Design review of a minibinder against a Geothrix MarR family regulator

The target is a MarR family winged helix-turn-helix transcriptional regulator from Geothrix, possibly one domain of it: MSLDLILQLHRATHRVGLFLAAWEPPLGVNQAEAHILAFLAQAGPSPIGAVHRAFAHKRSTLTGVLDRLEAKGWLAREAHPEDRRSTMLRLTPKGVKQATRVKEALAALGQALAEELSPHALAATSRCLEALEHAAERAGGGD

The starting design is an 83-residue minibinder: SKLVLMQAYNKLNVAVAENQSIEELIDAIEKEAKKAKDAGDYEAYKAYKKILDIFRKAKKEAKANNSEDELYDLIEEYYLQNR

The two are predicted to dock like this:
Amino acid sequence: MSLDLILQLHRATHRVGLFLAAWEPPLGVNQAEAHILAFLAQAGPSPIGAVHRAFAHKRSTLTGVLDRLEAKGWLAREAHPEDRRSTMLRLTPKGVKQATRVKEALAALGQALAEELSPHALAATSRCLEALEHAAERAGGGD
Amino acid sequence: SKLVLMQAYNKLNVAVAENQSIEELIDAIEKEAKKAKDAGDYEAYKAYKKILDIFRKAKKEAKANNSEDELYDLIEEYYLQNR
């Protein structure tokens, strides 16, 4: 019963990835890149620690994603204006344009889901996902 | 401050995502600067004025055949020079 739910979540996540990969014109990003672009578009300039906490990536994995986004000219790393030991991440103008396209794709999927589910079911789904995040964090040691 | 400037720059880059012309972007920055001035937010006002100068410089230096992406690269370059 609980195993079936976890396997179902895995299939759903994979389907979201396939949806993003099929978007036209192509987004040119994998799922990790898409999530970071969407986060920075929403949150604005953010310390790298805030991004790490939001996505719980391994440090090496996060660095690789950030390097690729910077190489594409979408992301810039800057010294934190008020704490020179910290790095601030922000989107360039091209990066904001790309992140908006990613948000449009995700919003289209979210709208399609909202057409199938009542507001109550959507709220219950959100609570279920939050509970799963907590369970995974507590059981796995949060890394 | 540099933090206020960075935050203002990010906010205006949202208008870039709407595929507005450089003239429309300059008009949007002018509106944001006026809003900040009317609200007494002098730090935001200074930040928007600085960004306005960056966009005007980019418009003046842009070639007629520059792509939109090339214009955005020029804006980013001037931002980094003037932050």

The structures and binding outcomes described here all come from computation, not measurement.

The site runs from target P45 and P81, across the strand residues E78, M88 and R90, past T92, to a helix carrying P93, K94, V96, K97 and T100. Binder helix 1 lies along the prolines, M88 and V96, while binder helix 4 presents acidic side chains to R90, K94 and K97. Each mutant is made from and compared with the parent sequence, meaning the best design up to that point. All changes are in the binder.

Mutant 1. E76F replaces a helix 4 glutamate that forms a salt bridge with target R90 and rests against target T92. With E76F, the binder likely ranks far below the parent sequence. No reliable bound arrangement emerges, so new contacts cannot be read. Phenylalanine is bulky and uncharged, and the loss of a partner for the arginine is a plausible cause. The starting design remains the parent.

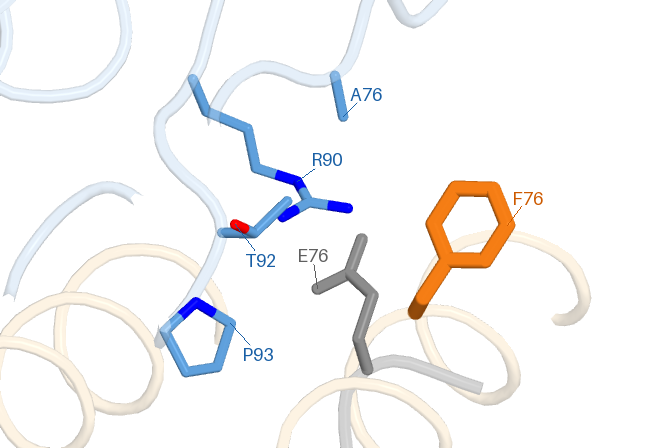
E76F overlaid on the parent's pose near target R90, T92 and P93, with the old side chain in gray, the new one in orange and target residues in blue. Throughout, dashed lines are the polar contacts of just the one model drawn; some don't hold up in repeat predictions, and the text doesn't count them.

Mutant 2. L52F/E76D enlarges a helix 3 leucine that has no consistent target contact and shortens the glutamate paired with target R90. Owing to L52F/E76D, the modelled complex weakens, and the pair is dropped. D76 keeps the salt bridge and touches target T92 and P93, while F52 stays off the interface. Binder L80 picks up target E78, but binder M6 loses R90. The shorter acid may pull the nearby packing out of place, although an internal effect of F52 is also possible.

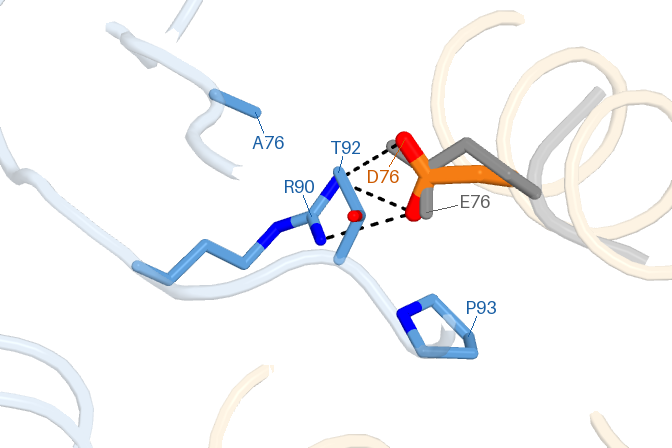
E76D beside target R90, T92 and P93.

Mutant 3. E76A/R83Y removes the acid facing target R90 and replaces the binder's terminal arginine, which pairs with target E78 but also lies near the like-charged R90. In terms of predicted binding, E76A/R83Y is a large step backward from the parent sequence and is set aside. The binder cannot be placed with confidence. Neither new residue can form a salt bridge, and any relief of repulsion at R90 apparently fails to compensate. The two effects cannot be separated.

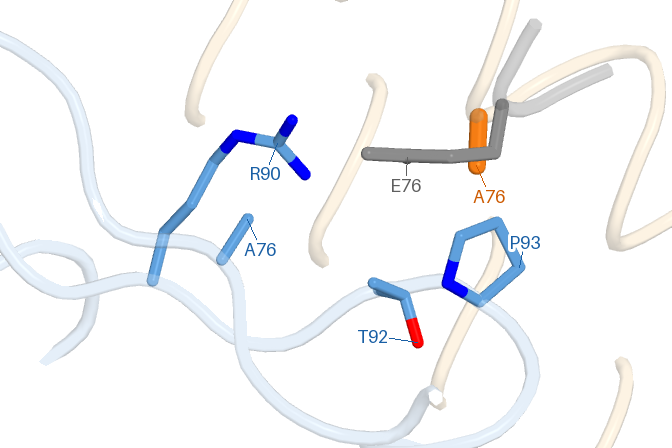
E76A overlaid on the parent's pose, with target R90, T92 and P93.

Mutant 4. M6L/E76T alters the helix 1 methionine that lies against target P45, E78, M88 and R90, along with the glutamate that pairs with R90. If M6L/E76T is introduced, the computed verdict for binding is severe impairment, so the parent stands. There is no dependable pose to inspect. Leucine may lack methionine's flexible reach, but threonine also removes the charge at 76, which could be enough by itself.

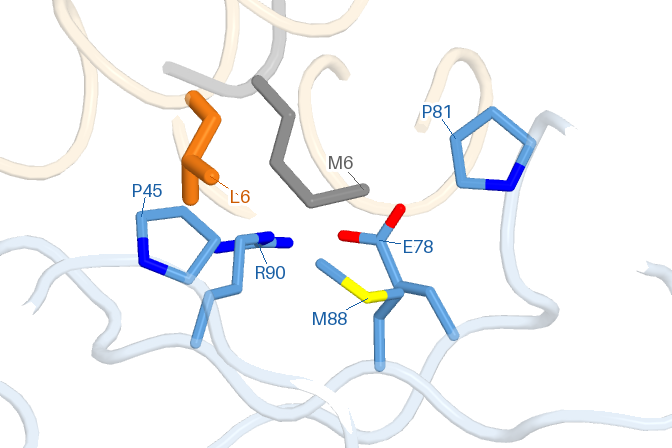
M6L overlaid on the parent's pose among target P45, E78, P81, M88 and R90.

Mutant 5. V14F/E76V puts a ring at a helix 1 position with no regular target contact and a valine in place of the acid that meets target R90 and T92. Within the binder, the V14F/E76V change sharply decreases its expected affinity for the target, and it is not kept. The binding geometry is unresolved. Valine offers the arginine no charge and is a poor helix former, so this mutant reveals little about F14.

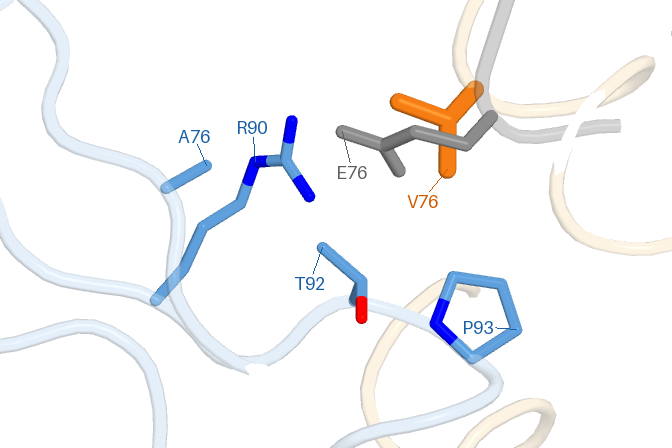
E76V overlaid on the parent's pose, next to target R90, T92 and P93.

Mutant 6. E76R reverses the charge of the side chain bridging to target R90. For E76R, predicted binding to the target is much lower, and the parent is unchanged. No trustworthy complex is obtained. An arginine here would face a surface already made positive by target R90 and K94, probably turning attraction into repulsion. Like mutant 1, this single change points to a need for an acid at 76.

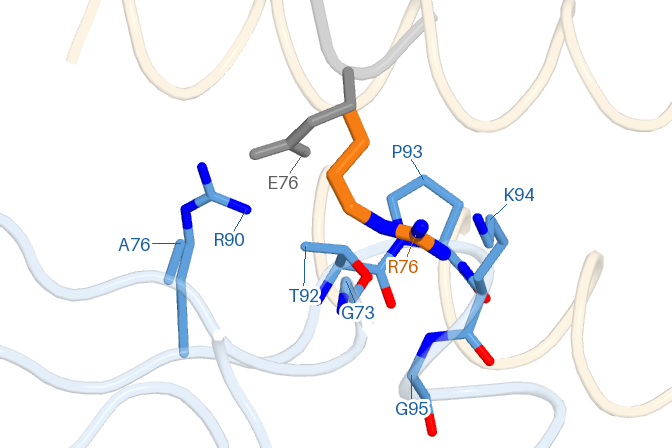
E76R overlaid on the parent's pose, with target R90, T92, P93 and K94.

Mutant 7. Y9F/E76D removes the hydroxyl from a helix 1 tyrosine lying against target R90 and P93, and shortens R90's acidic partner. With Y9F/E76D, the binder likely ranks far below the parent sequence, and neither change is retained. Its position on the target is uncertain. D76 allowed a defined complex in mutant 2, which casts suspicion on Y9F or on disturbing two neighbors of R90 at once. The starting contacts show no hydrogen bond from that hydroxyl to the target, so they offer no simple explanation.

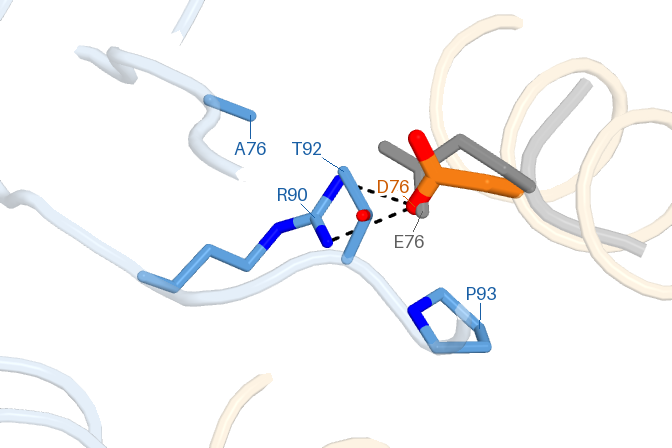
E76D with target R90, T92 and P93.

Mutant 8. D73I replaces a helix 4 aspartate that touches target K94 and forms a salt bridge with it. Owing to D73I, the complex is predicted to weaken greatly, and the aspartate stays. The model settles on no credible pose. Isoleucine could lie along the lysine's carbon chain but cannot pair with its amino group, which suggests that charge matters here too.

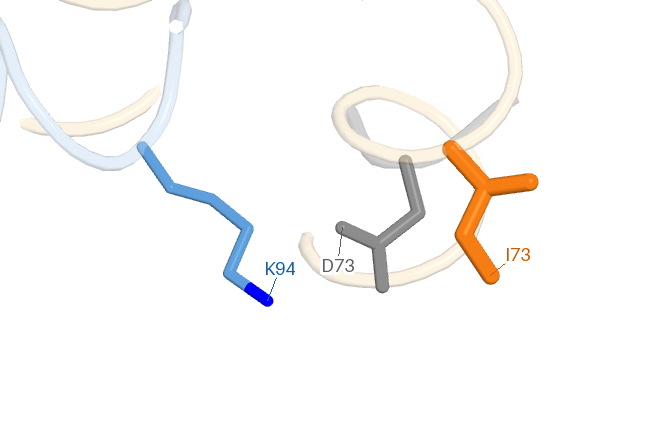
D73I overlaid on the parent's pose beside target K94.

Mutant 9. Y9L/V16A shrinks two helix 1 residues that touch target P93, the tyrosine also reaching target R90. In terms of computed binding, Y9L/V16A is a major step backward from the parent sequence and goes no further. The interface is left undefined. Smaller side chains may leave the proline ring poorly covered, though neither change can be blamed alone.

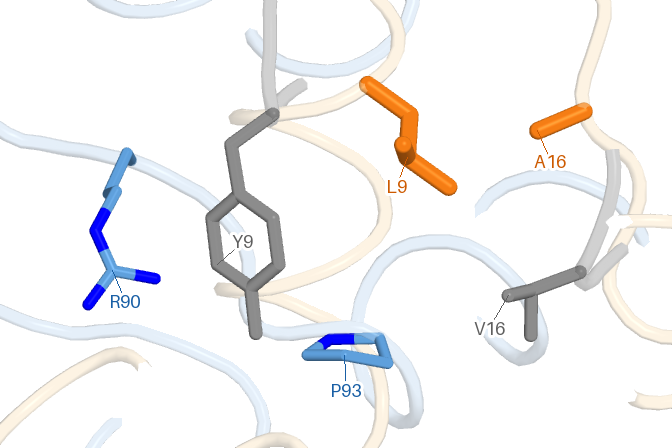
Y9L/V16A overlaid on the parent's pose, with target R90 and P93.

Mutant 10. Y72L exchanges a helix 4 tyrosine, set against target P93 and K94, for a smaller aliphatic residue. If Y72L is introduced, the predicted verdict for binding is improvement, and this mutant becomes the parent sequence. L72 still touches P93 and K94 and now reaches target K97. Binder V14 gains target V96 and binder I75 gains P93, while binder Y9 leaves R90. Leucine seems to fit the proline and the nonpolar stems of the lysines better than a ring, letting neighboring residues settle onto the target helix.

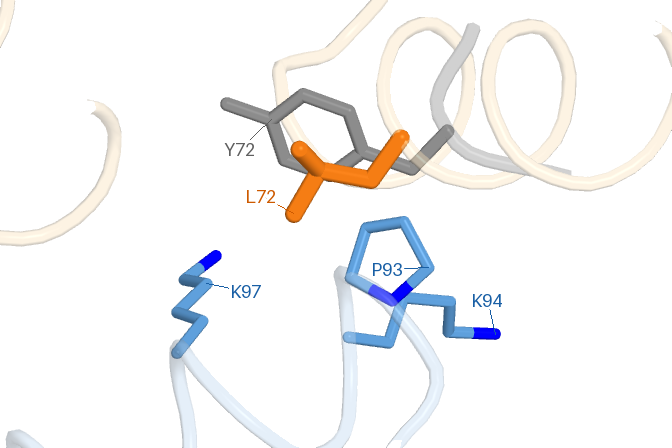
Y72L against target P93, K94 and K97.

Mutant 11. Q7I/L72I changes a helix 1 glutamine that only grazes target P45 and the leucine now seated on target P93, K94 and K97. Within the binder, the Q7I/L72I change greatly decreases its modelled affinity for the target, so the parent keeps Q7 and L72. No convincing placement is found. Isoleucine branches closer to the backbone than leucine and may fit position 72 poorly, but a cost from Q7I cannot be excluded.

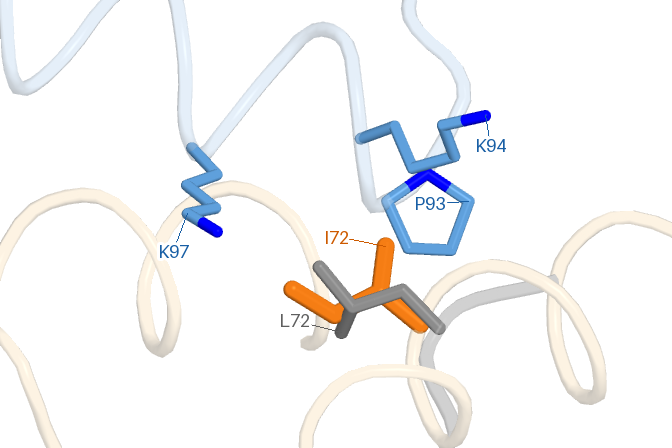
L72I overlaid on the parent's pose, with target P93, K94 and K97.

Mutant 12. E68L replaces the helix 4 glutamate that lies along target K97 and pairs with its charge. For E68L, expected binding to the target is far lower, and the change is discarded. The prediction gives no firm view of the complex. As at positions 73 and 76, a nonpolar side chain appears unable to substitute for an acid facing a basic residue.

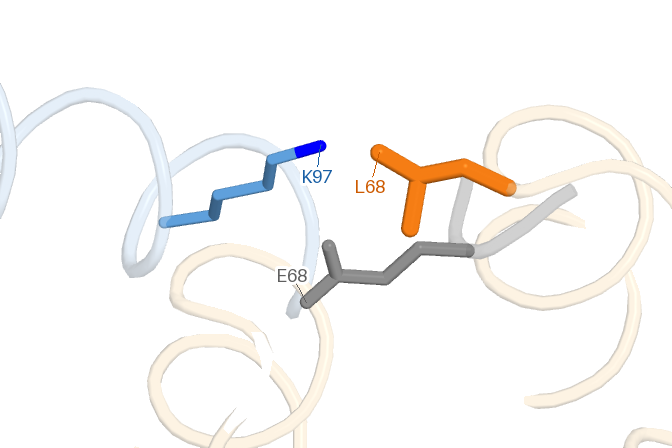
E68L overlaid on the parent's pose next to target K97.

Mutant 13. Q7N shortens the glutamine at the fringe of target P45 while keeping its amide. With Q7N, the binder likely ranks alongside the parent sequence, which is retained. N7 brushes the proline just as lightly. A conservative exchange at such a marginal contact presumably has little to gain or lose.

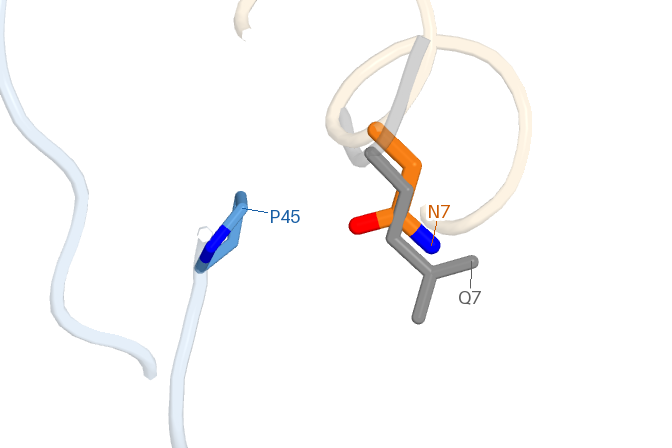
Q7N near target P45.

Mutant 14. N10H places an imidazole ring where a helix 1 asparagine rests on target P45. Owing to N10H, the modelled complex strengthens, and the change joins Y72L in the parent sequence. H10 keeps P45, extends to target A41 and G44, and hydrogen bonds to the A41 backbone. Alanine and glycine leave the main chain accessible, which probably suits a side chain that offers a flat packing face and a polar nitrogen together.

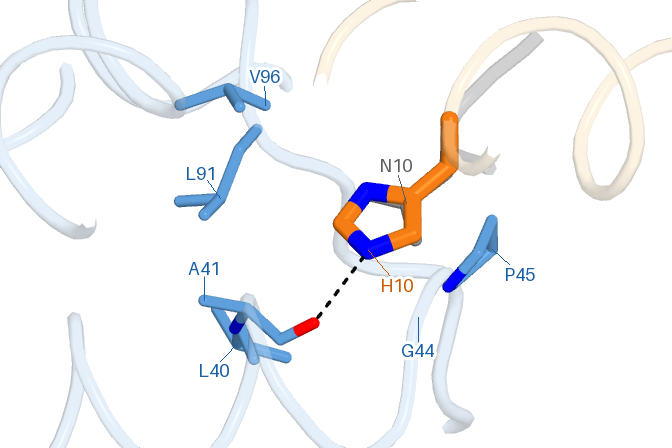
N10H with target L40, A41, G44 and P45.

Mutant 15. L72F/I75L changes two helix 4 residues on target P93, of which L72 also touches target K94 and K97. In terms of predicted binding, L72F/I75L is a large step backward from the parent sequence and is not adopted. F72 touches only P93, and L75 has no persistent contact. Binder Y9 and N13 lose P93, and binder A17 loses target V96. New hydrogen bonds, from binder H10 to the target L40 backbone and from binder Y79 to target E78, do not make up the difference. A ring at 72 may hold the binder off the target helix, consistent with mutant 10, though I75L could share the cost.

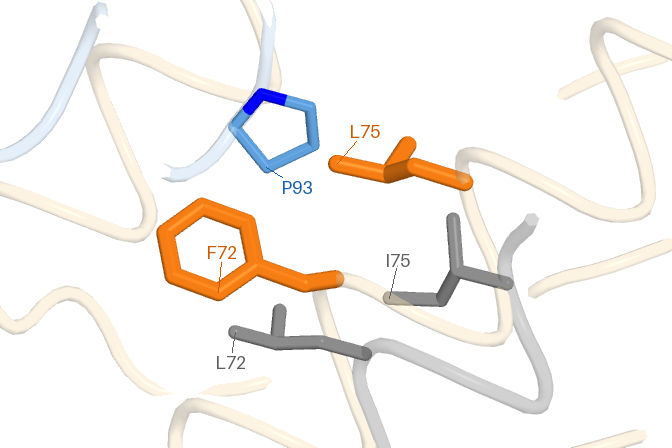
L72F/I75L at target P93, with the earlier binder overlaid on the new pose.

Mutant 16. Y9R puts a long, positive side chain in place of the tyrosine resting on target P93. If Y9R is introduced, the computed verdict for binding is heavy impairment, and Y9 stays. R9 makes no lasting target contact. Binder L3 gains contacts along target H80, P81 and E82, but binder A17 loses target V96 and binder E68 loses its salt bridge to target K97. The binder appears to tip away from the target helix, perhaps because arginine covers the proline poorly and is repelled by nearby target R90.

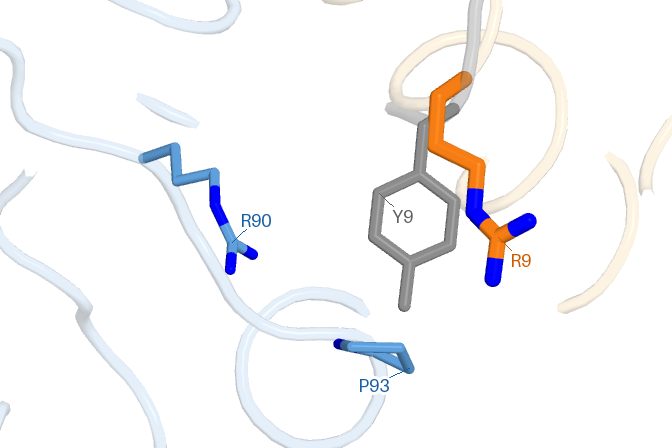
Y9R near target R90 and P93.

Mutant 17. V16F/N19G alters a helix 1 valine and a loop asparagine just beyond it. In the starting design they touched target P93 and K97, respectively, but neither has a consistent contact in the current parent. Within the binder, the V16F/N19G change increases its predicted affinity for the target, and both substitutions are carried forward. F16 and G19 also stay off the target, so the contacts do not explain the gain. Better internal packing or an easier turn at the glycine is conceivable, but neither change is tested alone.

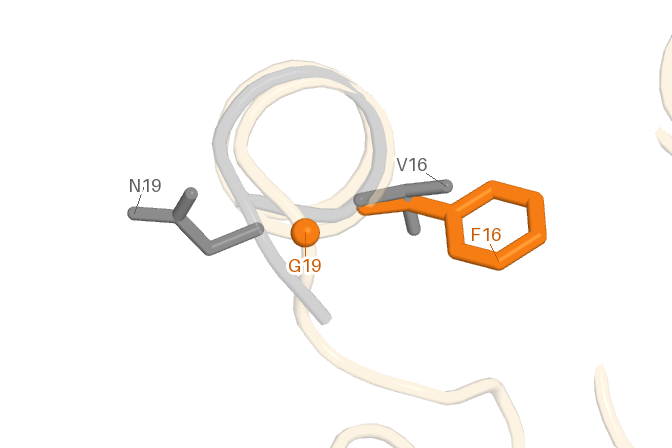
V16F/N19G, with no target residue close enough to be drawn.

The best design overall is mutant 17, which carries N10H/V16F/N19G/Y72L. It has a confidently modelled interface and is predicted to bind far better than the starting design.

Its sequence is: SKLVLMQAYHKLNVAFAEGQSIEELIDAIEKEAKKAKDAGDYEAYKAYKKILDIFRKAKKEAKANNSEDELLDLIEEYYLQNR

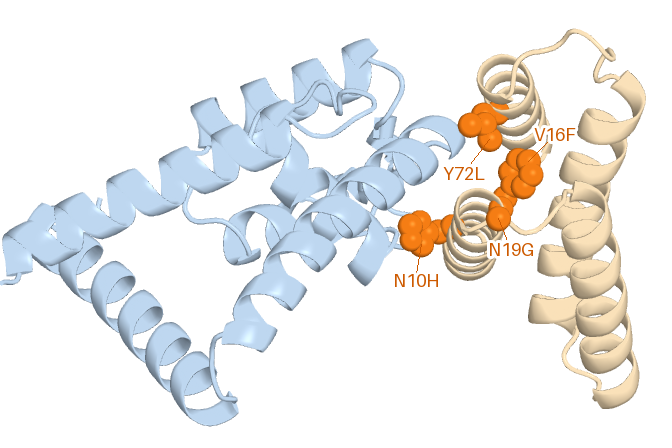
The whole final complex, with the target in pale blue, the binder in pale orange and the side chains that differ from the start as orange spheres.

Against this target, the predictions favor a row of acids on binder helix 4: E68 for target K97, D73 for target K94 and E76 for target R90. A nonpolar replacement at any of them is very costly in the models, as is charge reversal at 76. Aspartate at 76 can keep the salt bridge, but neither mutant containing it matches its parent. Binder D69 and R83 add salt bridges to target K97 and E78 in the final model, though neither is tested alone.

The predictions also favor close nonpolar packing around target P93 and V96. Leucine is the preferred residue at binder position 72, supported by Y9 and I75 on P93 and by N13, V14 and A17 on V96. Aromatic rings at 72 are best avoided, and every mutant that replaces Y9 fares much worse, with arginine the only replacement tested alone. Toward target P45, histidine is favored at binder position 10 for its packing and its hydrogen bond to the A41 backbone. Binder M6 spans target P45, P81, M88 and R90 and is reasonable to keep, while position 7 accepts either amide. F16 and G19 are favored as a pair, for reasons the interface does not reveal.